A tyrosine just after a glycine-proline loop marks the binding site on this target, a gamma-glutamylcyclotransferase family protein from Chloroflexales. The design facing it is a helical minibinder of 67 residues.

Target sequence: MRPFFVYGTLKRGQTNYARFLAGHTVSETRAWLSAAALYTAGPYPFLVRAADLVPQNATVFGELIDVHPARYQHILALLDELEDYVPGRADNLYERVELPVQTVDGTRSAWVYVAGAAVEAAIRRGELRLIERGEW

Starting binder: MTSEEIIEKYAGTKSGIEGMFEFYRYIEENDLPKSILKELYAVADARDSSSSSVRYLKHVLKLLINQ

The predicted pose of the binder on its target:
């Protein structure tokens, strides 16, 4: 069972937190991911880690969401559905990966929805813009 | 355009990611109400779900409908 690192619409105060996470969490902790950047061209961001897409010292800021153990499997399935993630399927918009994420109290292994390959290719074509501050 | 024509246009772009963002801009520029977004979702959902371009349009619609 792992926390979720969220950096976009699932953060507290964003619409998808209210719909999917509110009432199911144990904690929400400020967190960040080094050597990562955010891109967007519209209503939500994409997190990338490919070195050619990440400016030197770029950091993404977000939250670690710990869900109640009894709700964990249900929430994992709902977030995969929200992000339209299917393991092994080609052209997923987001991929769910496990990454070490930093907090003031140390590093924690977390689930992160990162940009899929189609999105990374679109960034390389110049179709998305960098969010310079690494925060949505 | 009809809802079917709109989905066909934006799912038919050469880049599914570019089509998704052009679709988002179209929705914003025309100030489409949630009732129309739900109609667009139903049209997209009725198409072959193996198309990544269609899946991307549905993702944008889910976000906007849930706001």
């Amino acid at each position: 069972m792992r926390p979720f690192f969220v950096y976009g619409t699932l953060k507290r105060g964003q619409t998808n937190y209210a719909r999917f996470l509110a009432g199911h969490t144990v904690s929400e902790t400020r967190a960040w991911l080094s050597a990562a950047a955010l891109y967007t061209a519209g209503p939500y961001p994409f997190l990338v880690r490919a070195a050619d897409l990440v400016p030197q010292n770029a950091t993404v800021f977000g939250e670690l969401i710990d869900v109640h153990p009894a709700r964990y499997q249900h929430i994992l399935a709902l977030l995969d559905e929200l992000e339209d993630y299917v393991p092994g399927r080609a052209d997923n918009l987001y991929e769910r990966v496990e990454l070490p994420v930093q907090t003031v109290d140390g590093t924690r292994s977390a689930w992160v929805y990162v940009a899929g390959a189609a999105v990374e290719a679109a960034i390389r074509r110049g179709e998305l813009r960098l969010i310079e501050r690494g925060e949505w | 355009m009809t809802s079917e024509e709109i989905i066909e246009k934006y799912a038919g772009t050469k880049s599914g990611i570019e089509g998704m963002f052009e679709f988002y801009r179209y929705i914003e520029e025309n100030d489409l109400p949630k009732s129309i977004l739900k109609e667009l979702y139903a049209v997209a959902d009725a198409r072959d779900s193996s198309s990544s371009s269609v899946r991307y349009l549905k993702h944008v619609l889910k976000l906007l409908i849930n706001q």

All structures and outcomes here come from computation, and none has been measured. Each step edits the binder and is compared with the current lead, initially the starting design. Only edits that improve the prediction are carried forward.

Problem: Binder Ile17, in helix 2, rests against target Ala118, Val119 and Ala122. What does leucine in place of Ile17 do?

Solution: It comes out behind in the prediction. Leucine keeps Ala118 and Val119 but loses Ala122, suggesting that isoleucine's branching fits this nonpolar patch better.

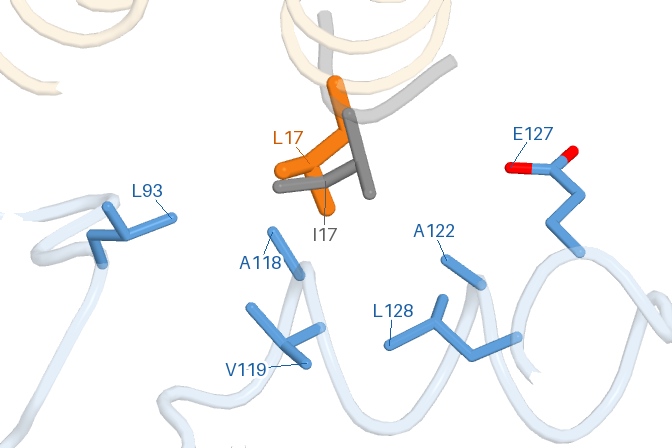
Leucine (orange) in place of Ile17 (gray), with target residues including Ala118, Val119 and Ala122 in blue. Throughout, dashed lines are the polar contacts of just the one model drawn; some don't hold up in repeat predictions, and the text doesn't count them.

Problem: Binder Tyr24 lies over target Gly42 and Pro43. How does valine in place of Tyr24 fare?

Solution: The calculation disfavors it. Valine reaches only Pro43, and binder His59 loses its hydrogen bonds to target Tyr44 and Glu83. A broad ring probably covers this loop better.

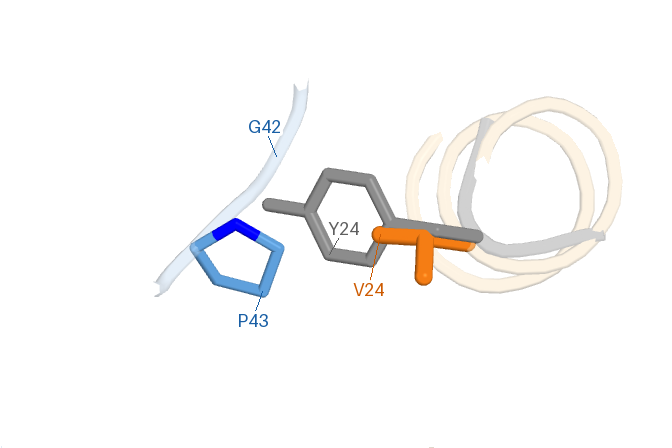
Valine in place of Tyr24, with target Gly42 and Pro43.

Problem: Binder Glu18 sits near target Glu127, another negative charge. What follows from threonine in place of Glu18?

Solution: The edit is predicted to be harmless, without being helpful. Threonine hydrogen-bonds to Glu127, so the unchanged result suggests that the original repulsion costs little.

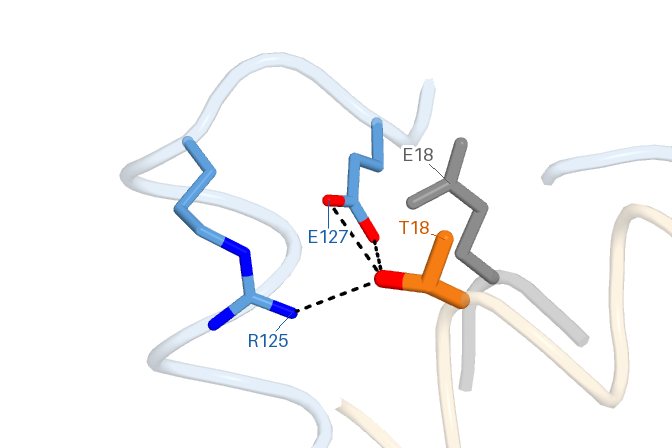
Threonine in place of Glu18, with target Arg125 and Glu127.

Problem: Binder Tyr56, in helix 4, hydrogen-bonds to the target's Asp91 backbone and touches its Leu93. What about tryptophan in place of Tyr56?

Solution: It underperforms in silico. Tryptophan keeps both interactions and adds packing against target Asp91 and Ala118, so the contacts do not explain the loss.

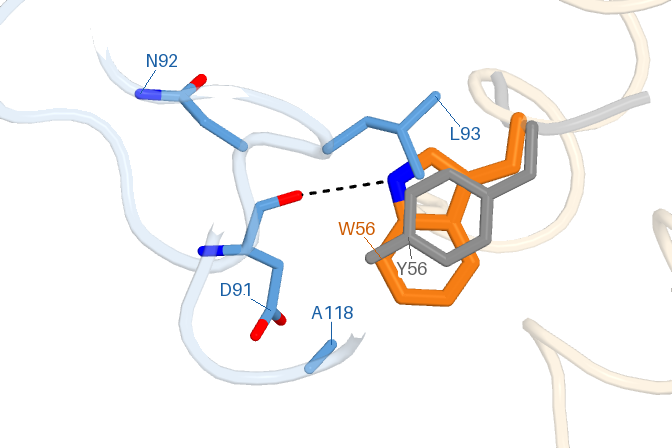
Tryptophan in place of Tyr56, with target Asp91, Leu93 and Ala118.

Problem: Binder Ser52 touches target Asp91. How does asparagine in place of Ser52 compare?

Solution: The predicted effect is negative, despite a new hydrogen bond to Asp91. That bond may not repay the cost of fitting a larger side chain here.

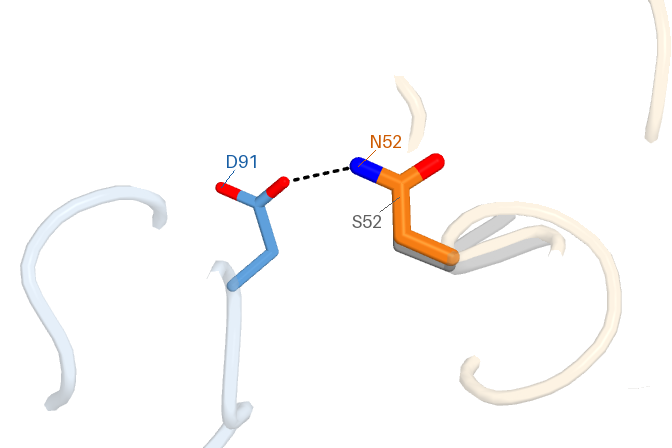
Asparagine in place of Ser52, with target Asp91.

Problem: Binder Glu18 neighbors target Glu127, and binder Phe21 touches target Ala41, Gly42 and Leu128. Binder Arg55 lies against target Arg89, forming a salt bridge with Asp84 and hydrogen bonds to the Ala90 and Asp91 backbone. What happens with aspartate in place of Glu18, tyrosine in place of Phe21 and isoleucine in place of Arg55?

Solution: The combination comes out far behind in the prediction, and the binder cannot be placed reliably. Losing arginine's polar network is a plausible cause, but no edit is isolated.

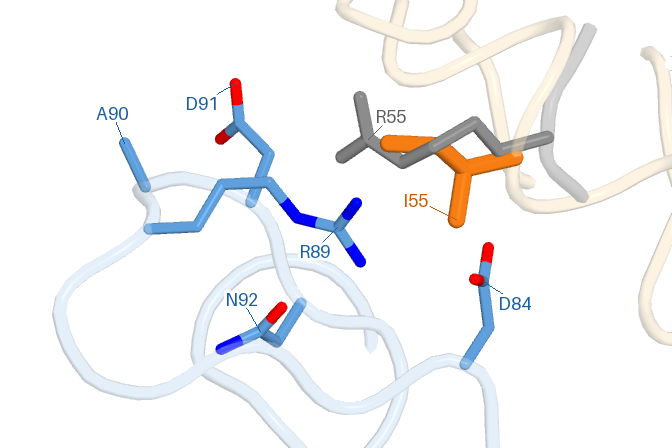
Isoleucine in place of Arg55, with target Asp84, Arg89, Ala90 and Asp91.

Problem: Binder Ser15, in a loop, hydrogen-bonds to target Arg125. What does alanine in place of Ser15 change?

Solution: It is predicted to be harmful. Alanine makes no lasting target contact, and binder Ile17 loses target Val119. A polar side chain may help position this loop.

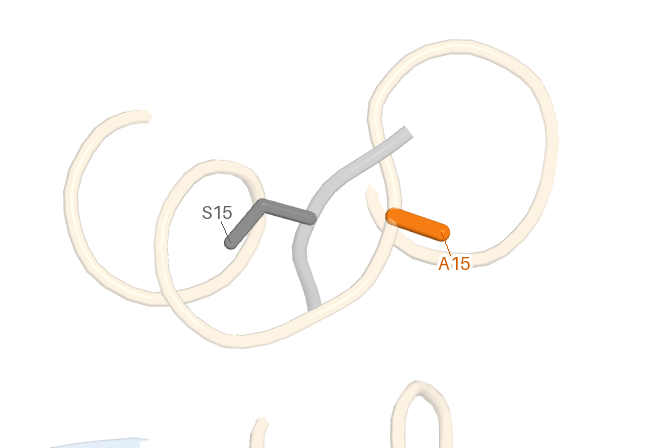
Alanine in place of Ser15, with the old binder laid onto the new pose.

Problem: Binder His59 hydrogen-bonds to target Tyr44, Glu83 and the Leu82 backbone, and nestles against Tyr44, Glu83 and Leu93. How does asparagine in place of His59 do?

Solution: It comes out level in the prediction. Asparagine keeps the bonds to Tyr44 and Leu82 and the Leu93 contact, which apparently suffice. The Glu83 contacts go, as does binder Asn66's hydrogen bond to target Arg19.

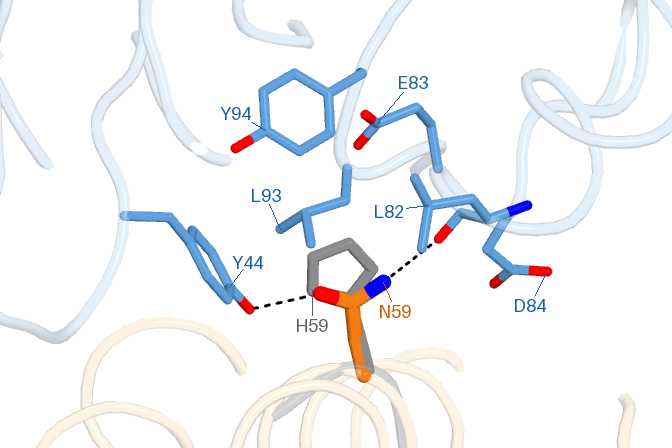
Asparagine in place of His59, with target Tyr44, Leu82, Glu83 and Leu93.

Problem: Binder Ile17 meets the target's Ala118 patch, binder Lys62 hydrogen-bonds to the target's Glu81 backbone, and binder Leu63 touches target Thr9, Pro43 and Tyr44. What comes of lysine in place of Ile17, arginine in place of Lys62 and asparagine in place of Leu63?

Solution: The calculation strongly disfavors the set and finds no dependable binding arrangement. Making two nonpolar contact residues polar may be responsible, though the effects cannot be separated.

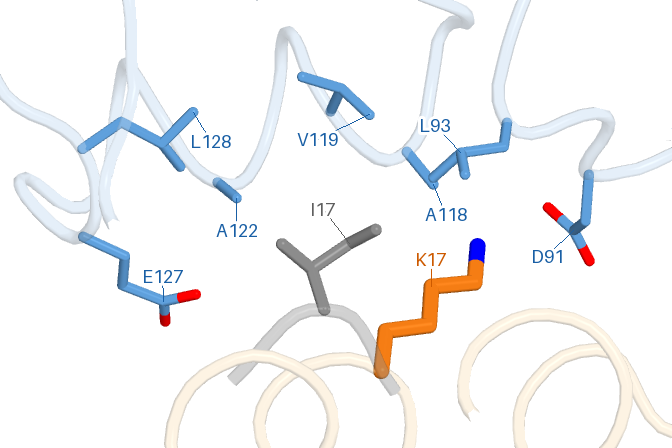
Lysine in place of Ile17, laid onto the earlier design's pose, with target Ala118, Val119 and Ala122.

Problem: Binder Lys62 bonds to the backbone of target Glu81. What is the effect of tryptophan in place of Lys62?

Solution: The variant underperforms in silico. The ring meets target Phe20 and Leu82, but binder Arg55 loses its salt bridge and binder His59 loses target Glu83. Those losses probably outweigh the added packing.

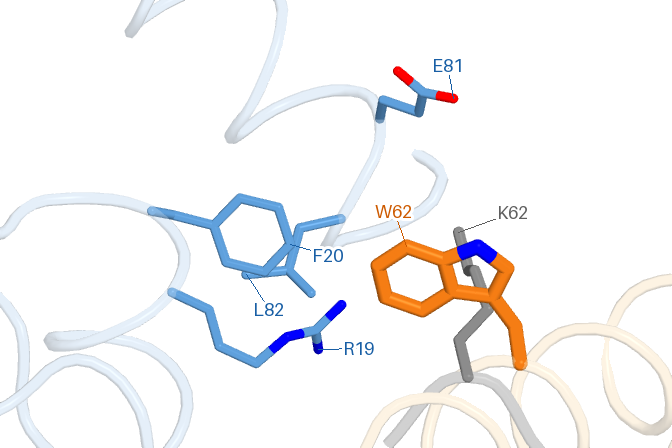
Tryptophan in place of Lys62, with target Phe20, Glu81 and Leu82.

Problem: Binder Ser15 has target Arg125 as its hydrogen-bond partner. What about asparagine in place of Ser15?

Solution: The predicted effect is neutral. Asparagine bonds to both target Arg125 and Glu127, consistent with a polar residue suiting this loop, but the extra bond brings no evident gain.

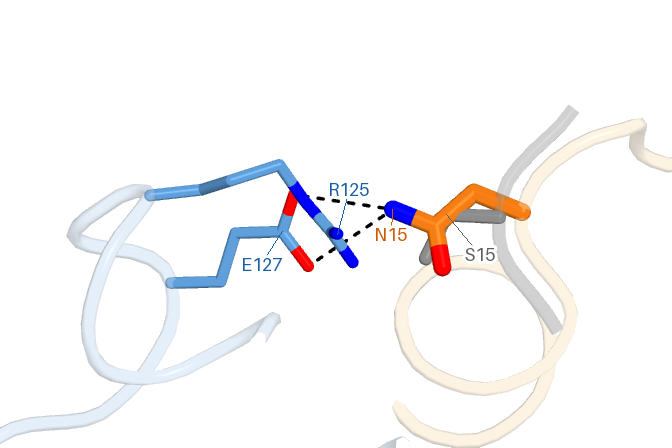
Asparagine in place of Ser15, with target Arg125 and Glu127.

Problem: Binder Phe21 covers target Ala41, Gly42 and Leu128. How does leucine in place of Phe21 fare?

Solution: It matches the current lead in silico. Leucine keeps Ala41 and Leu128 and trades Gly42 for target Glu127, so the aromatic ring seems dispensable.

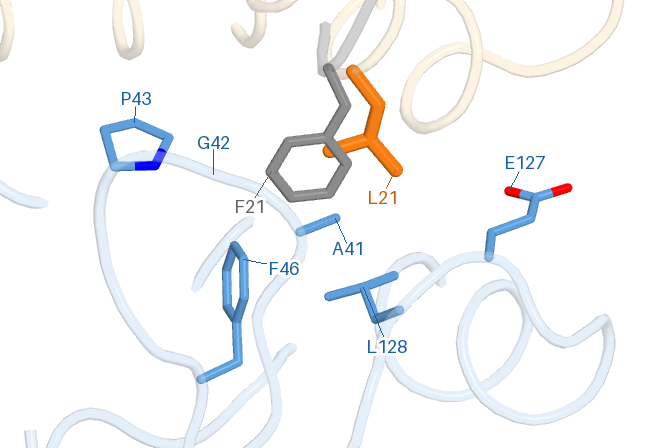
Leucine in place of Phe21, with target Ala41, Gly42, Glu127 and Leu128.

Problem: Binder Met20 leans on target Leu93. What does phenylalanine in place of Met20 do?

Solution: The predicted effect is strongly negative. The ring touches target Tyr44 instead of Leu93. Flexible methionine may fit a space that a rigid ring cannot.

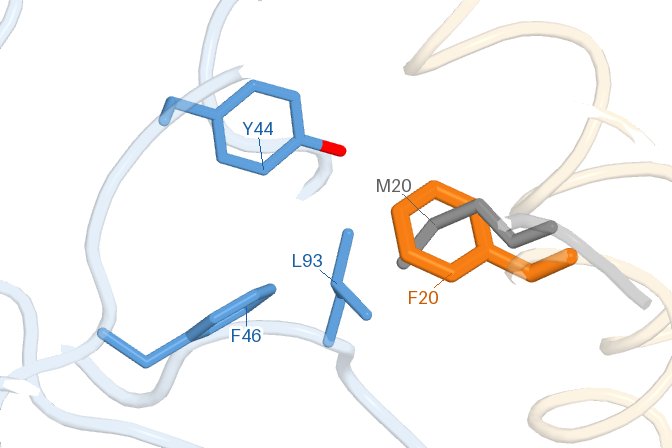
Phenylalanine in place of Met20, with target Tyr44, Phe46 and Leu93.

Problem: Binder Ser52 sits against target Asp91. What happens with methionine in place of Ser52?

Solution: It is disfavored by the calculation. Methionine still touches only Asp91. Since asparagine also falls behind, a small residue seems preferable here.

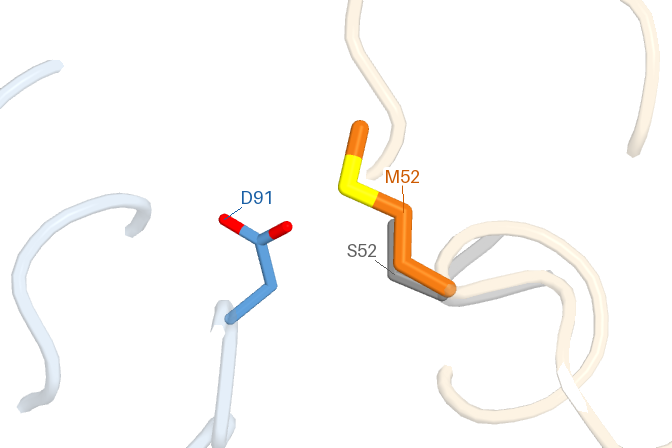
Methionine in place of Ser52, with target Asp91.

Problem: Binder Val60 touches target Tyr44. How does leucine in place of Val60 compare?

Solution: It comes out ahead in the prediction and becomes the current lead. Leucine and binder Leu64 now reach target Pro43, while binder Met20 shifts from target Leu93 to Tyr44. The longer side chain probably fills the space beside the proline better.

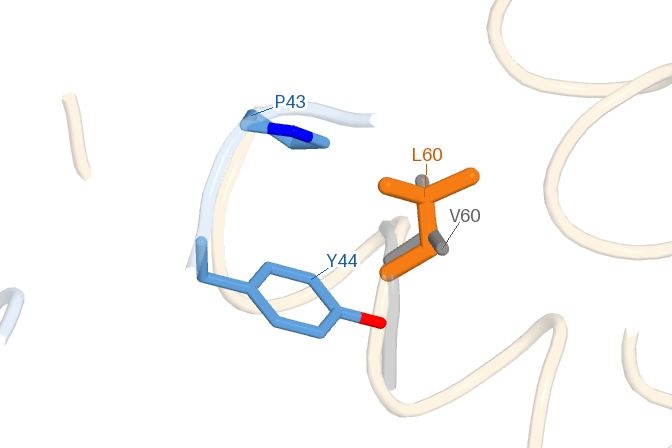
Leucine in place of Val60, with target Pro43 and Tyr44.

Problem: Binder Leu63 contacts target Thr9, Pro43 and Tyr44. What follows from histidine in place of Leu63?

Solution: The calculation favors it, and the edit is kept. Histidine hydrogen-bonds to target Asn16 and lies against Tyr44 and Leu82. Binder Met20 regains target Leu93, while binder His59 and Leu60 gain target Tyr94 and Tyr44, respectively. A ring that both packs and bonds likely suits this partly polar spot.

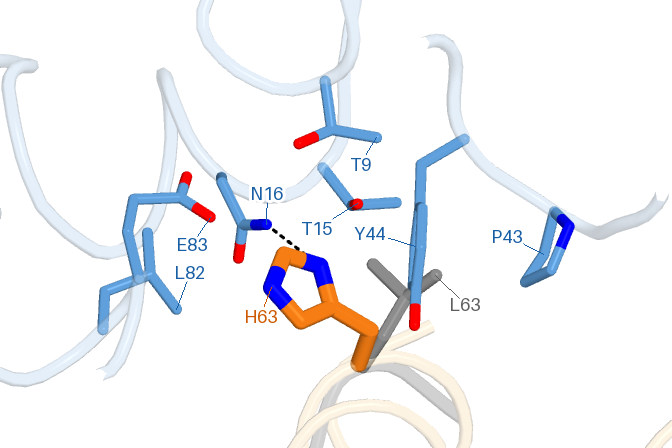
Histidine in place of Leu63, with target Asn16, Tyr44 and Leu82.

Problem: Binder Leu60 now spans target Pro43 and Tyr44. What about tyrosine in place of Leu60?

Solution: It underperforms by a wide margin in silico. Tyrosine keeps both partners, but contacts shift elsewhere: binder Ser15, Phe21 and Ser52 lose target Arg125, Gly42 and Asp91, respectively, while others form. The bulky ring may push the binder out of position.

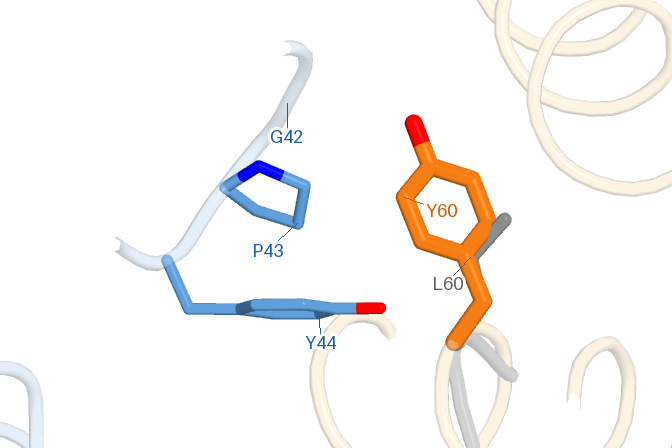
Tyrosine in place of Leu60, with target Gly42, Pro43 and Tyr44.

Problem: Binder Ser15 bonds to target Arg125, binder Glu18 faces target Glu127, and binder Phe21 meets target Ala41, Gly42 and Leu128. What comes of threonine in place of Ser15, leucine in place of Glu18 and isoleucine in place of Phe21?

Solution: Together they outperform the current lead in silico, and all are carried forward. Threonine has no stable target partner, leucine rests against Glu127, and isoleucine touches Ala41, Glu127 and Leu128. Replacing repulsion with packing may help, but no single edit can take the credit.

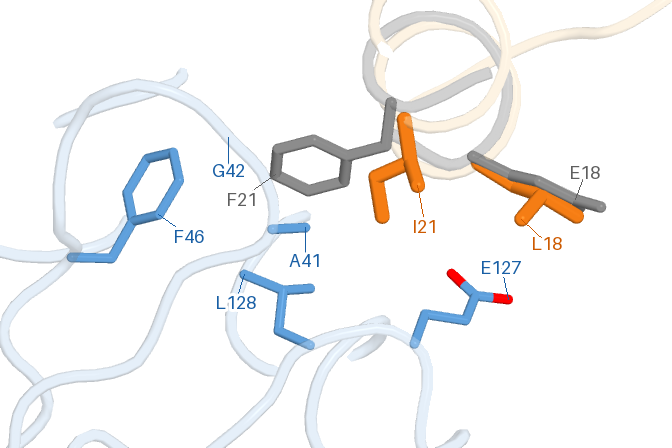
Isoleucine in place of Phe21 and leucine in place of Glu18, with target Ala41, Glu127 and Leu128.

Problem: Binder Leu64 touches target Pro43. How does phenylalanine in place of Leu64 fare?

Solution: The predicted effect is neutral, so leucine stays. Phenylalanine finds no consistent contact. Binder His63 trades its hydrogen bond with target Asn16 for one to the Pro43 backbone, and binder Asn66 gains one to target Arg19. Gains and losses may cancel.

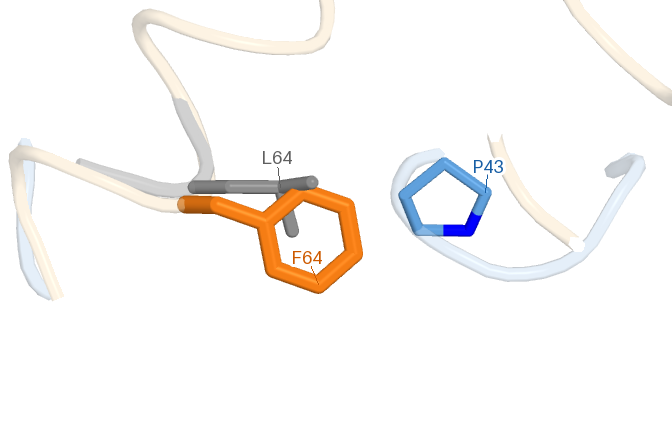
Phenylalanine in place of Leu64, with target Pro43.

The best design carries Thr15, Leu18, Ile21, Leu60 and His63. It comes out far ahead of the start in the prediction, with a confidently modelled interface.

Final binder: MTSEEIIEKYAGTKTGILGMIEFYRYIEENDLPKSILKELYAVADARDSSSSSVRYLKHLLKHLINQ

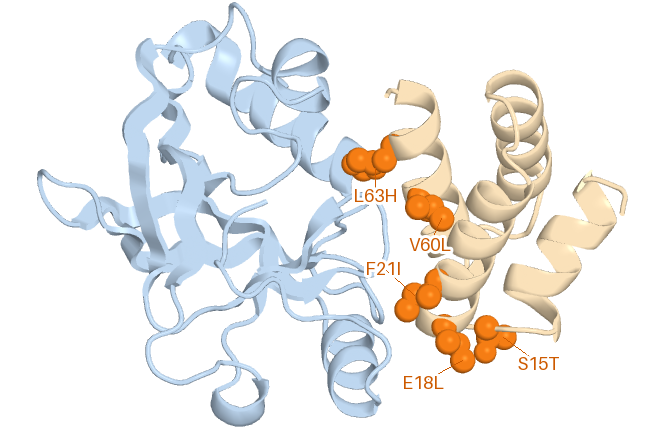
The final complex, with the target pale blue, the binder pale orange and side chains that differ from the start as orange spheres.

The predictions favor a binder that surrounds target Pro43 and Tyr44 with carefully sized side chains: tyrosine at binder position 24, leucine at 60, histidine at 63, and a hydrogen-bonding histidine or asparagine at 59. Along the target's Asp84 to Leu93 stretch, they favor a small serine at binder position 52, tyrosine at 56 and flexible methionine at 20. Binder Arg55 supplies a salt bridge and backbone bonds there, although it is never tested alone.

For the target's Ala118 to Leu128 stretch, the predictions favor isoleucine at binder position 17 and, as a group, aliphatic residues at 18 and 21 with a small polar one at 15. They disfavor new aromatic rings at 20, 60 and 62, larger side chains at 52 and 56, and trimming 24 to valine or 15 to alanine. Added contacts alone do not reliably improve the computed result, so each edit is best judged across the whole interface.